Designing a minibinder against a DUF2508 protein

A phenylalanine stands out on the helical face of this target, a DUF2508 domain-containing protein from an Oscillospiraceae bacterium, amid a nonpolar strip bordered by polar and charged side chains. The structures and outcomes below all come from computation, with nothing measured at the bench.

Target sequence: MEGILKNIKFFTKERENQEAIEQYREILLDLERLRTQIEQVDSNFNMATDEDLVESYIYEANALAARYRFLLREAKEQKSRLGKAAFFVGTTGE

Starting binder, 92 residues: ERIEKLIKLIQELIEALKNGDEDMENLAKKLADALDPSETEPLVRRILRLIKKLIKKKEDDDDDDDDDVEVLAFQLRLYLKYLIIYLEKKIQ

A model of the two together, with the target as the first chain:
């Protein structure tokens, strides 16, 4: 009984760890896509001569910055979950 | 004359922000001091707010905050470029 419960807890934690790793990787991919969009807005702003277009890029930059800050918070939270999961795995995976 | 000096300071700050130069904090403080604190122009007020946030993040000196500083630097760079356009129109 004790060995079966220990194995069930280990398998459950391993699955949760794998899901958390995948979620973290998705957030990092989203951040990288946002970095590309940020670079594009910066480039577009430098080339723009129309006043309304320039203003448009300022608003776009604000939106990208807000989304980037949101994903940074999500990444920090998810990274904390990985730290806890790694601790439990380390104590059982000798 | 004064506007031209201000534009040069803004350009120096833009370059420091782009390169992640440690001088960005000192240049941001210089710009904040050069801008009129009673200015009602929304562009200037937003730049001052971004400068305040940047200085606060740099004071923390936390590796996790480097990405936050990068985003603030991006926003500030675009607002500063926009301010140059505004100031150049005032010269003409």
């Amino acid at each position: 009984m004790e060995g079966i419960l220990k194995n069930i807890k280990f398998f459950t934690k391993e699955r949760e760890n794998q899901e958390a790793i995948e979620q973290y990787r998705e957030i990092l991919l989203d951040l990288e896509r946002l970095r590309t969009q940020i670079e594009q807005v910066d480039s577009n702003f430098n080339m723009a001569t129309d006043e309304d277009l320039v203003e448009s890029y300022i608003y776009e930059a604000n939106a990208l910055a807000a989304r980037y800050r949101f994903l940074l918070r999500e990444a920090k939270e998810q990274k904390s979950r990985l730290g806890k999961a790694a601790f439990f795995v380390g104590t059982t995976g000798e | 004359e004064r506007i031209e000096k201000l534009i040069k300071l803004i350009q120096e700050l833009i370059e420091a922000l782009k390169n992640g130069d440690e001088d960005m904090e000192n240049l941001a403080k210089k710009l904040a001091d050069a801008l009129d604190p009673s200015e009602t122009e929304p562009l200037v007020r937003r730049i001052l707010r971004l400068i305040k946030k940047l200085i606060k993040k740099k004071e923390d000196d936390d590796d996790d905050d480097d990405d936050d500083v990068e985003v603030l630097a991006f926003q500030l760079r675009l607002y500063l470029k926009y301010l140059i356009i505004y100031l150049e129109k005032k010269i003409q």

That phenylalanine is target F45, and the binder's fourth helix lies across it. Each round mutates the binder and is compared with the working design, the best so far, which changes only where stated.

1. Problem: Binder F74 rests on target I38, V41 and A61, while binder Q75 touches target A65 and hydrogen-bonds to N62 and R69. What does F74V/Q75G do? Solution: Predicted binding is much weaker, and no reliable complex emerges. Valine probably covers less of the nonpolar patch, while glycine loses the amide and may loosen the helix. Either could be responsible.

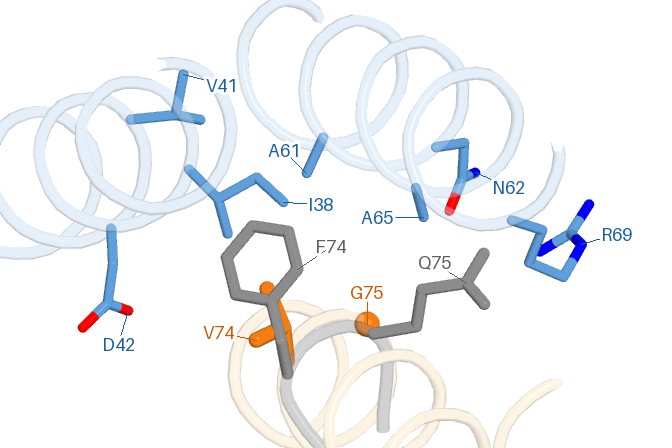
F74V/Q75G near target I38, V41, A61, N62 and R69, with old side chains gray, new ones orange and target residues blue. Each close-up shows one of several predicted models, with close polar atoms joined by dashes; the text follows the consensus of the predictions, so the two can differ.

2. Problem: Binder R77 forms a salt bridge with target D42, binder L78 lies against target D42 and F45, and binder I85 grazes that same ring. How does R77Y/L78R/I85V fare? Solution: The set is computed to be highly unfavorable, leaving the binder's placement uncertain. Likely costs are the lost charge pair and an arginine pushed into nonpolar surroundings.

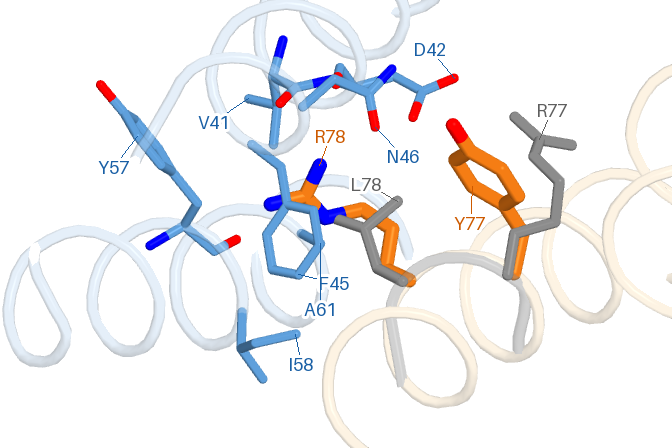
R77Y/L78R, overlaid on the earlier pose, near target D42, F45 and I58.

3. Problem: Binder D68 just brushes target L72. Binder K81 pairs with target D42, leans on F45 and hydrogen-bonds to N46. What follows from D68W/K81H? Solution: It is predicted to impair binding, and the pose becomes doubtful. Shorter and mostly neutral, histidine probably cannot replace lysine's reach and charge, though the bulky tryptophan may also interfere.

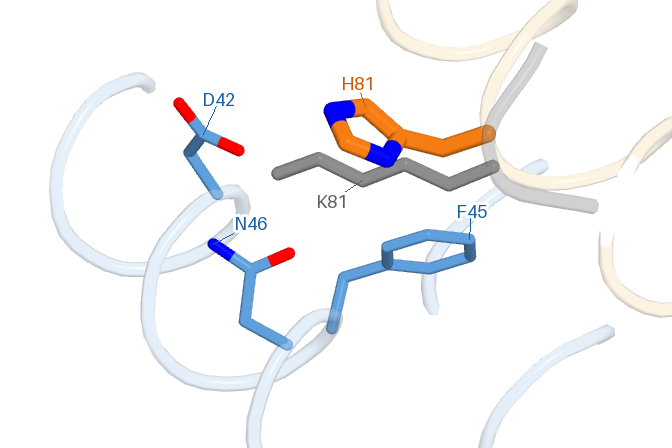
K81H near target D42, F45 and N46.

4. Problem: Binder D68 skims target L72, and binder E70 makes a salt bridge with target R35. What is the effect of D68T/E70T? Solution: The pair is predicted to be tolerated, without a gain, and is not kept. Binder T68 still skims target L72, while T70 has no lasting partner. The bridge to target R35 thus looks dispensable, perhaps because water competes for it.

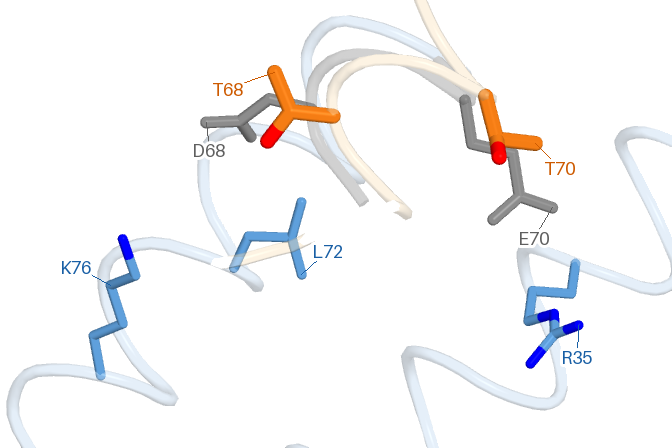
D68T/E70T near target R35, L72 and K76.

5. Problem: Binder R77 and K81 both pair with target D42, and binder Y82 sits on target V54 and I58. What happens with R77D/K81L/Y82F? Solution: The mutations are predicted to be severely damaging, with no dependable docking. Target D42 loses both positive partners and faces a negative one, a likelier cause than the missing tyrosine hydroxyl.

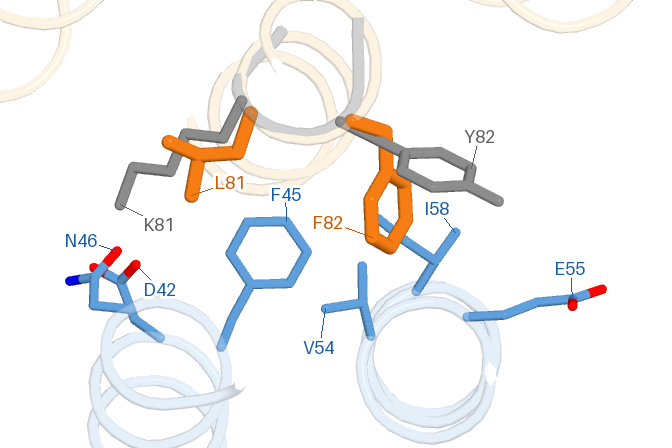
K81L/Y82F, overlaid on the earlier pose, near target D42, F45, V54 and I58.

6. Problem: Binder K57, in the third helix, has no regular contact with the target, while binder V71 touches target A65 and Y68. What does K57I/V71I do? Solution: It is predicted to strengthen binding and becomes the working design. Binder I71 keeps those neighbors and also reaches target R69, so its extra carbon plausibly fills spare room. Binder I57 makes no stable contact but could contribute through the fold.

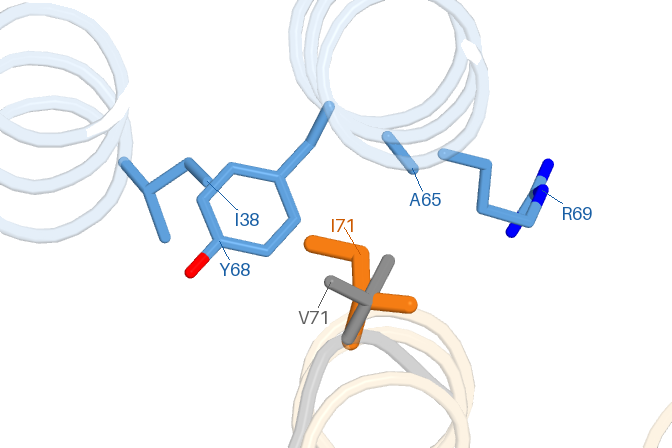
V71I near target A65, Y68 and R69.

7. Problem: Binder L72 has no persistent target partner, and binder F74 covers target I38, V41, D42 and A61. How does L72T/F74P fare? Solution: Predicted binding is far weaker, and the complex cannot be placed with confidence. Proline is the main suspect, since it removes the aromatic ring and breaks backbone hydrogen bonding within the helix.

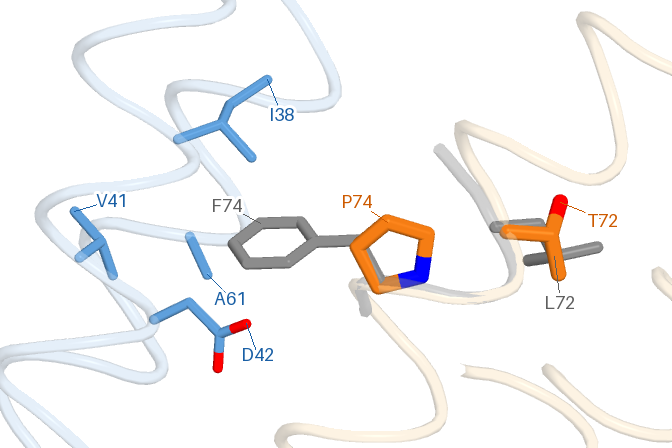
L72T/F74P, overlaid on the earlier pose, near target I38, V41, D42 and A61.

8. Problem: Binder E70 pairs with target R35, binder Q75 bonds to target N62 and R69, and binder K89 pairs with target E51. What comes of E70L/Q75Y/K89R? Solution: This is computed to be strongly unfavorable and yields no trustworthy pose. Arginine preserves the charge, and round 4 suggests binder E70 can be spared, so suspicion falls on a tyrosine too large for the glutamine's place.

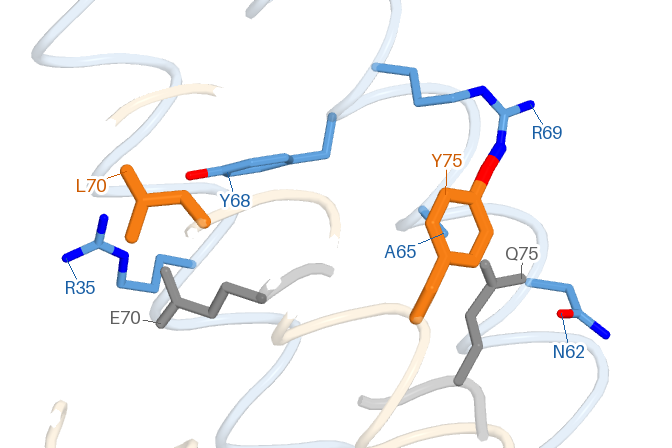
E70L/Q75Y near target R35, N62, A65 and R69.

9. Problem: Binder D64 touches target K76, binder Q75 links target N62 and R69, and binder R77 pairs with target D42. What does D64Y/Q75S/R77Y do? Solution: It is predicted to weaken binding sharply, and the arrangement of the chains is unresolved. Serine is probably too short for glutamine's hydrogen bonds, and tyrosine cannot supply arginine's charge.

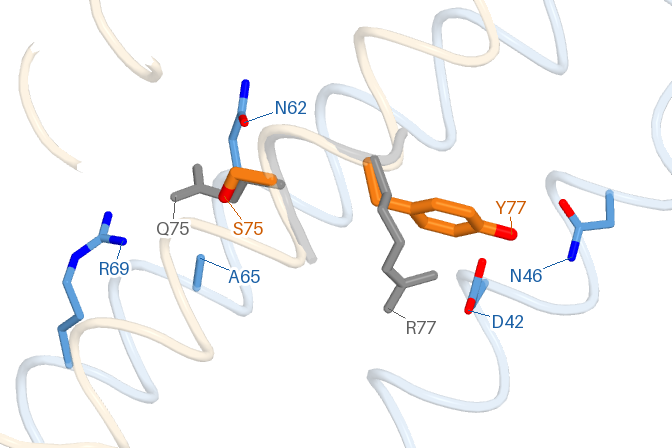
Q75S/R77Y, overlaid on the earlier pose, near target D42, N62 and R69.

10. Problem: Binder E70 pairs with target R35, and binder L78 and K81 meet target F45, the lysine also bonding to target D42 and N46. What about E70D/L78F/K81S? Solution: The combination is predicted to be very damaging, with no credible bound structure. The new ring may crowd target F45, while serine gives up lysine's length and charge.

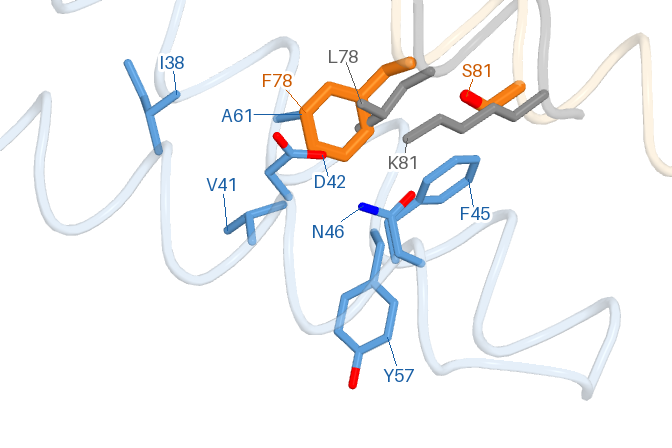
L78F/K81S near target D42, F45 and N46.

11. Problem: Binder K53 and L72 lack consistent target contacts, and binder D67 touches target L72. How does K53E/D67E/L72T fare? Solution: Predicted binding is stronger, and all three mutations join the working design. Target R69 gains a salt bridge from binder E53 and a hydrogen bond from binder T72, a plausible source of the benefit. Binder E67 still meets target L72, and binder D64 adds a backbone hydrogen bond with target K76. Threonine's presence here points further to proline as the trouble in round 7.

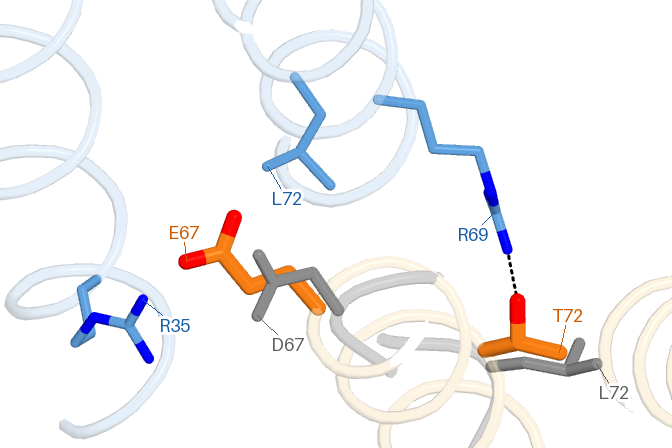
D67E/L72T near target R35, R69 and L72.

12. Problem: Binder E70 pairs with target R35, binder T72 and Q75 hydrogen-bond to target R69, and the glutamine also bonds to target N62. What follows from E70D/T72P/Q75I? Solution: The mutations are predicted to impair binding. Binder D70 and P72 hold no steady contacts, and I75 lies on target A61 and A65 without hydrogen bonding. Binder V69 and I85 gain packing, but links to target K76 and from binder L78 to target I58 vanish. The added packing apparently cannot offset these losses, and proline may distort the helix.

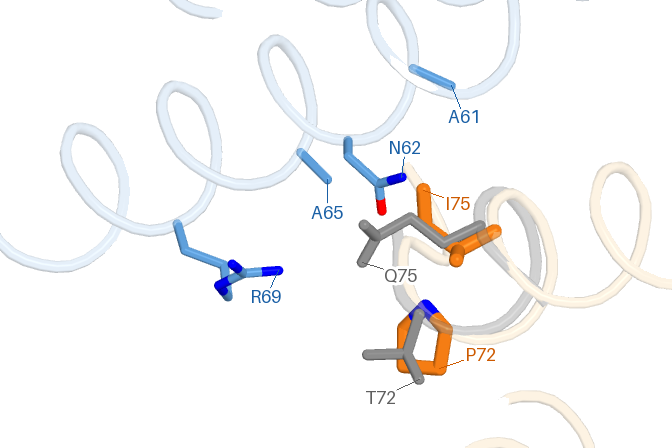
T72P/Q75I near target A61, N62, A65 and R69.

13. Problem: Binder E53 pairs with target R69, and binder L78 nestles against target F45 and I58. What does E53R/L78D do? Solution: Predicted binding is much weaker, and no convincing pose remains. Arginine probably repels target R69, while aspartate would bury a charge on nonpolar surface near the acidic target D42.

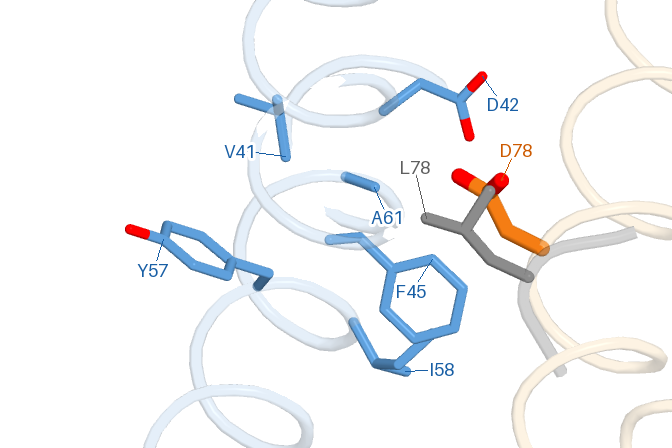
L78D near target D42, F45 and I58.

14. Problem: Binder R46 grazes target N62, binder L78 contacts target F45 and I58, and binder Y82 covers target V54 and I58. What results from R46W/L78V/Y82G? Solution: The set is predicted to be advantageous and becomes the working design. Binder V78 meets target F45, Y57, I58 and A61, whereas binder G82 hardly touches target V54 and binder W46 has no lasting contact. Binder I71 gains target I38, binder F74 regains target V41, and binder K81 shifts its hydrogen bond to the backbone of target N46, though binder D64 loses its bond to target K76. Smaller side chains may let the helix settle closer, but no single mutation can be credited.

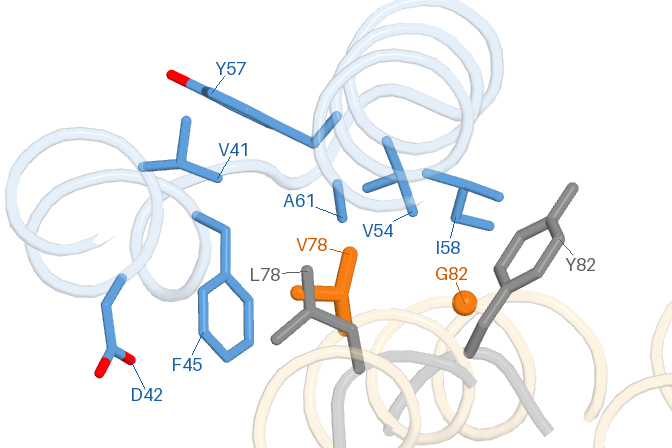
L78V/Y82G near target F45, V54, Y57, I58 and A61.

15. Problem: Binder E67 touches target L72, binder R77 pairs with target D42, and binder G82 brushes target V54. How does E67G/R77N/G82D fare? Solution: It is computed to be very unfavorable, with the docking left in doubt. A salt bridge is forfeited, glycine may fray the helix, and aspartate brings charge toward nonpolar target V54.

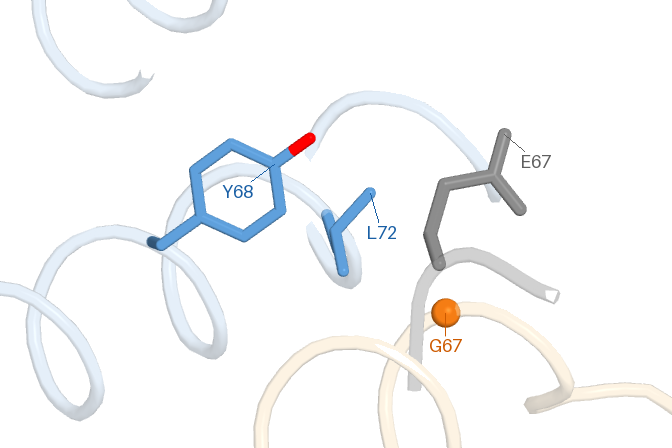
E67G near target Y68 and L72.

16. Problem: Binder E1, in the opening loop, makes no sustained target contact, and binder I85 rests on target T49 and V54. What does E1S/I85V do? Solution: The pair is predicted to improve binding and is kept. Binder S1 has no partner, while V85 retains both neighbors and adds target E51. Binder R77 now leans on target F45, although binder I71 leaves target I38 and binder K81 leaves target V54. Valine may fit more snugly, which suggests that the other mutations drove round 2.

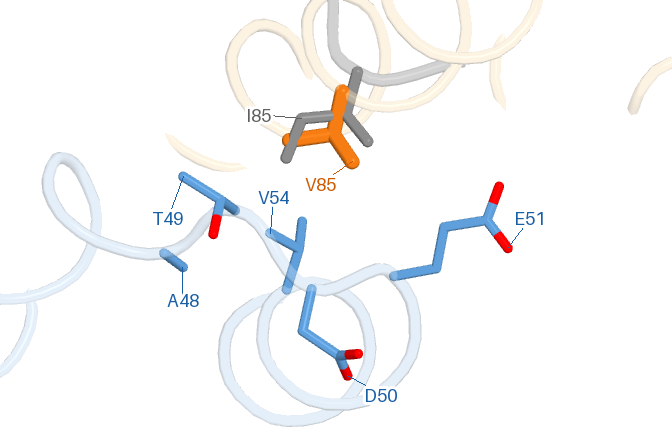
I85V near target T49, E51 and V54.

Round 16 gives the best design overall, with a confidently modelled interface and much stronger predicted binding than the start. It carries E1S/R46W/K53E/K57I/D67E/V71I/L72T/L78V/Y82G/I85V.

Final binder: SRIEKLIKLIQELIEALKNGDEDMENLAKKLADALDPSETEPLVRWILRLIKELIKIKEDDDDDDDEDVEITAFQLRVYLKGLIVYLEKKIQ

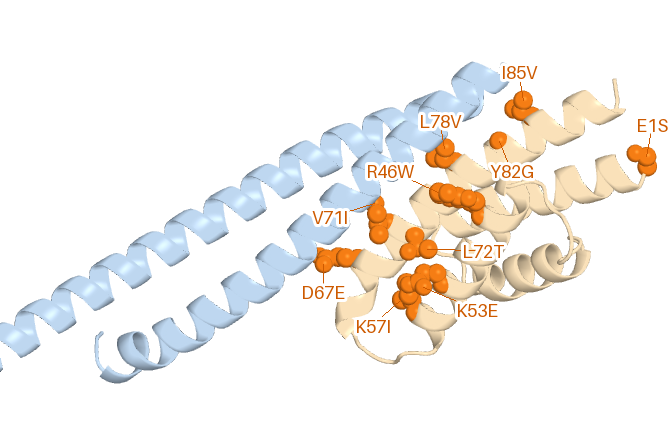
The whole final complex, with the target pale blue, the binder pale orange and side chains that differ from the start as orange spheres.

The predictions favor an unbroken binder helix with closely fitted nonpolar side chains: isoleucine at 71 against target A65 and Y68, phenylalanine at 74 over target I38, V41 and A61, and valine at 78 among target F45, Y57 and I58. Glycine at binder 82 and valine at 85 suit the region near target V54 in this setting. Binder Y79, never varied, adds contacts with target I58 and N62.

Around this core, the predictions favor binder Q75 for target N62 and R69, with binder T72 also bonding to that arginine. They favor long, positive side chains at binder 77, which pairs with target D42, and at 81, which ends up against target F45 and the backbone of N46 and A48. Binder K89 pairs with target E51, while the bridge from binder E70 to target R35 appears optional.

Every variant replacing binder F74, Q75, R77 or K81 has weaker predicted binding, though always alongside other mutations. With the same caution, the predictions argue against proline in the contact helix, charge or an aromatic ring at binder 78, and aspartate at binder 77 or 82.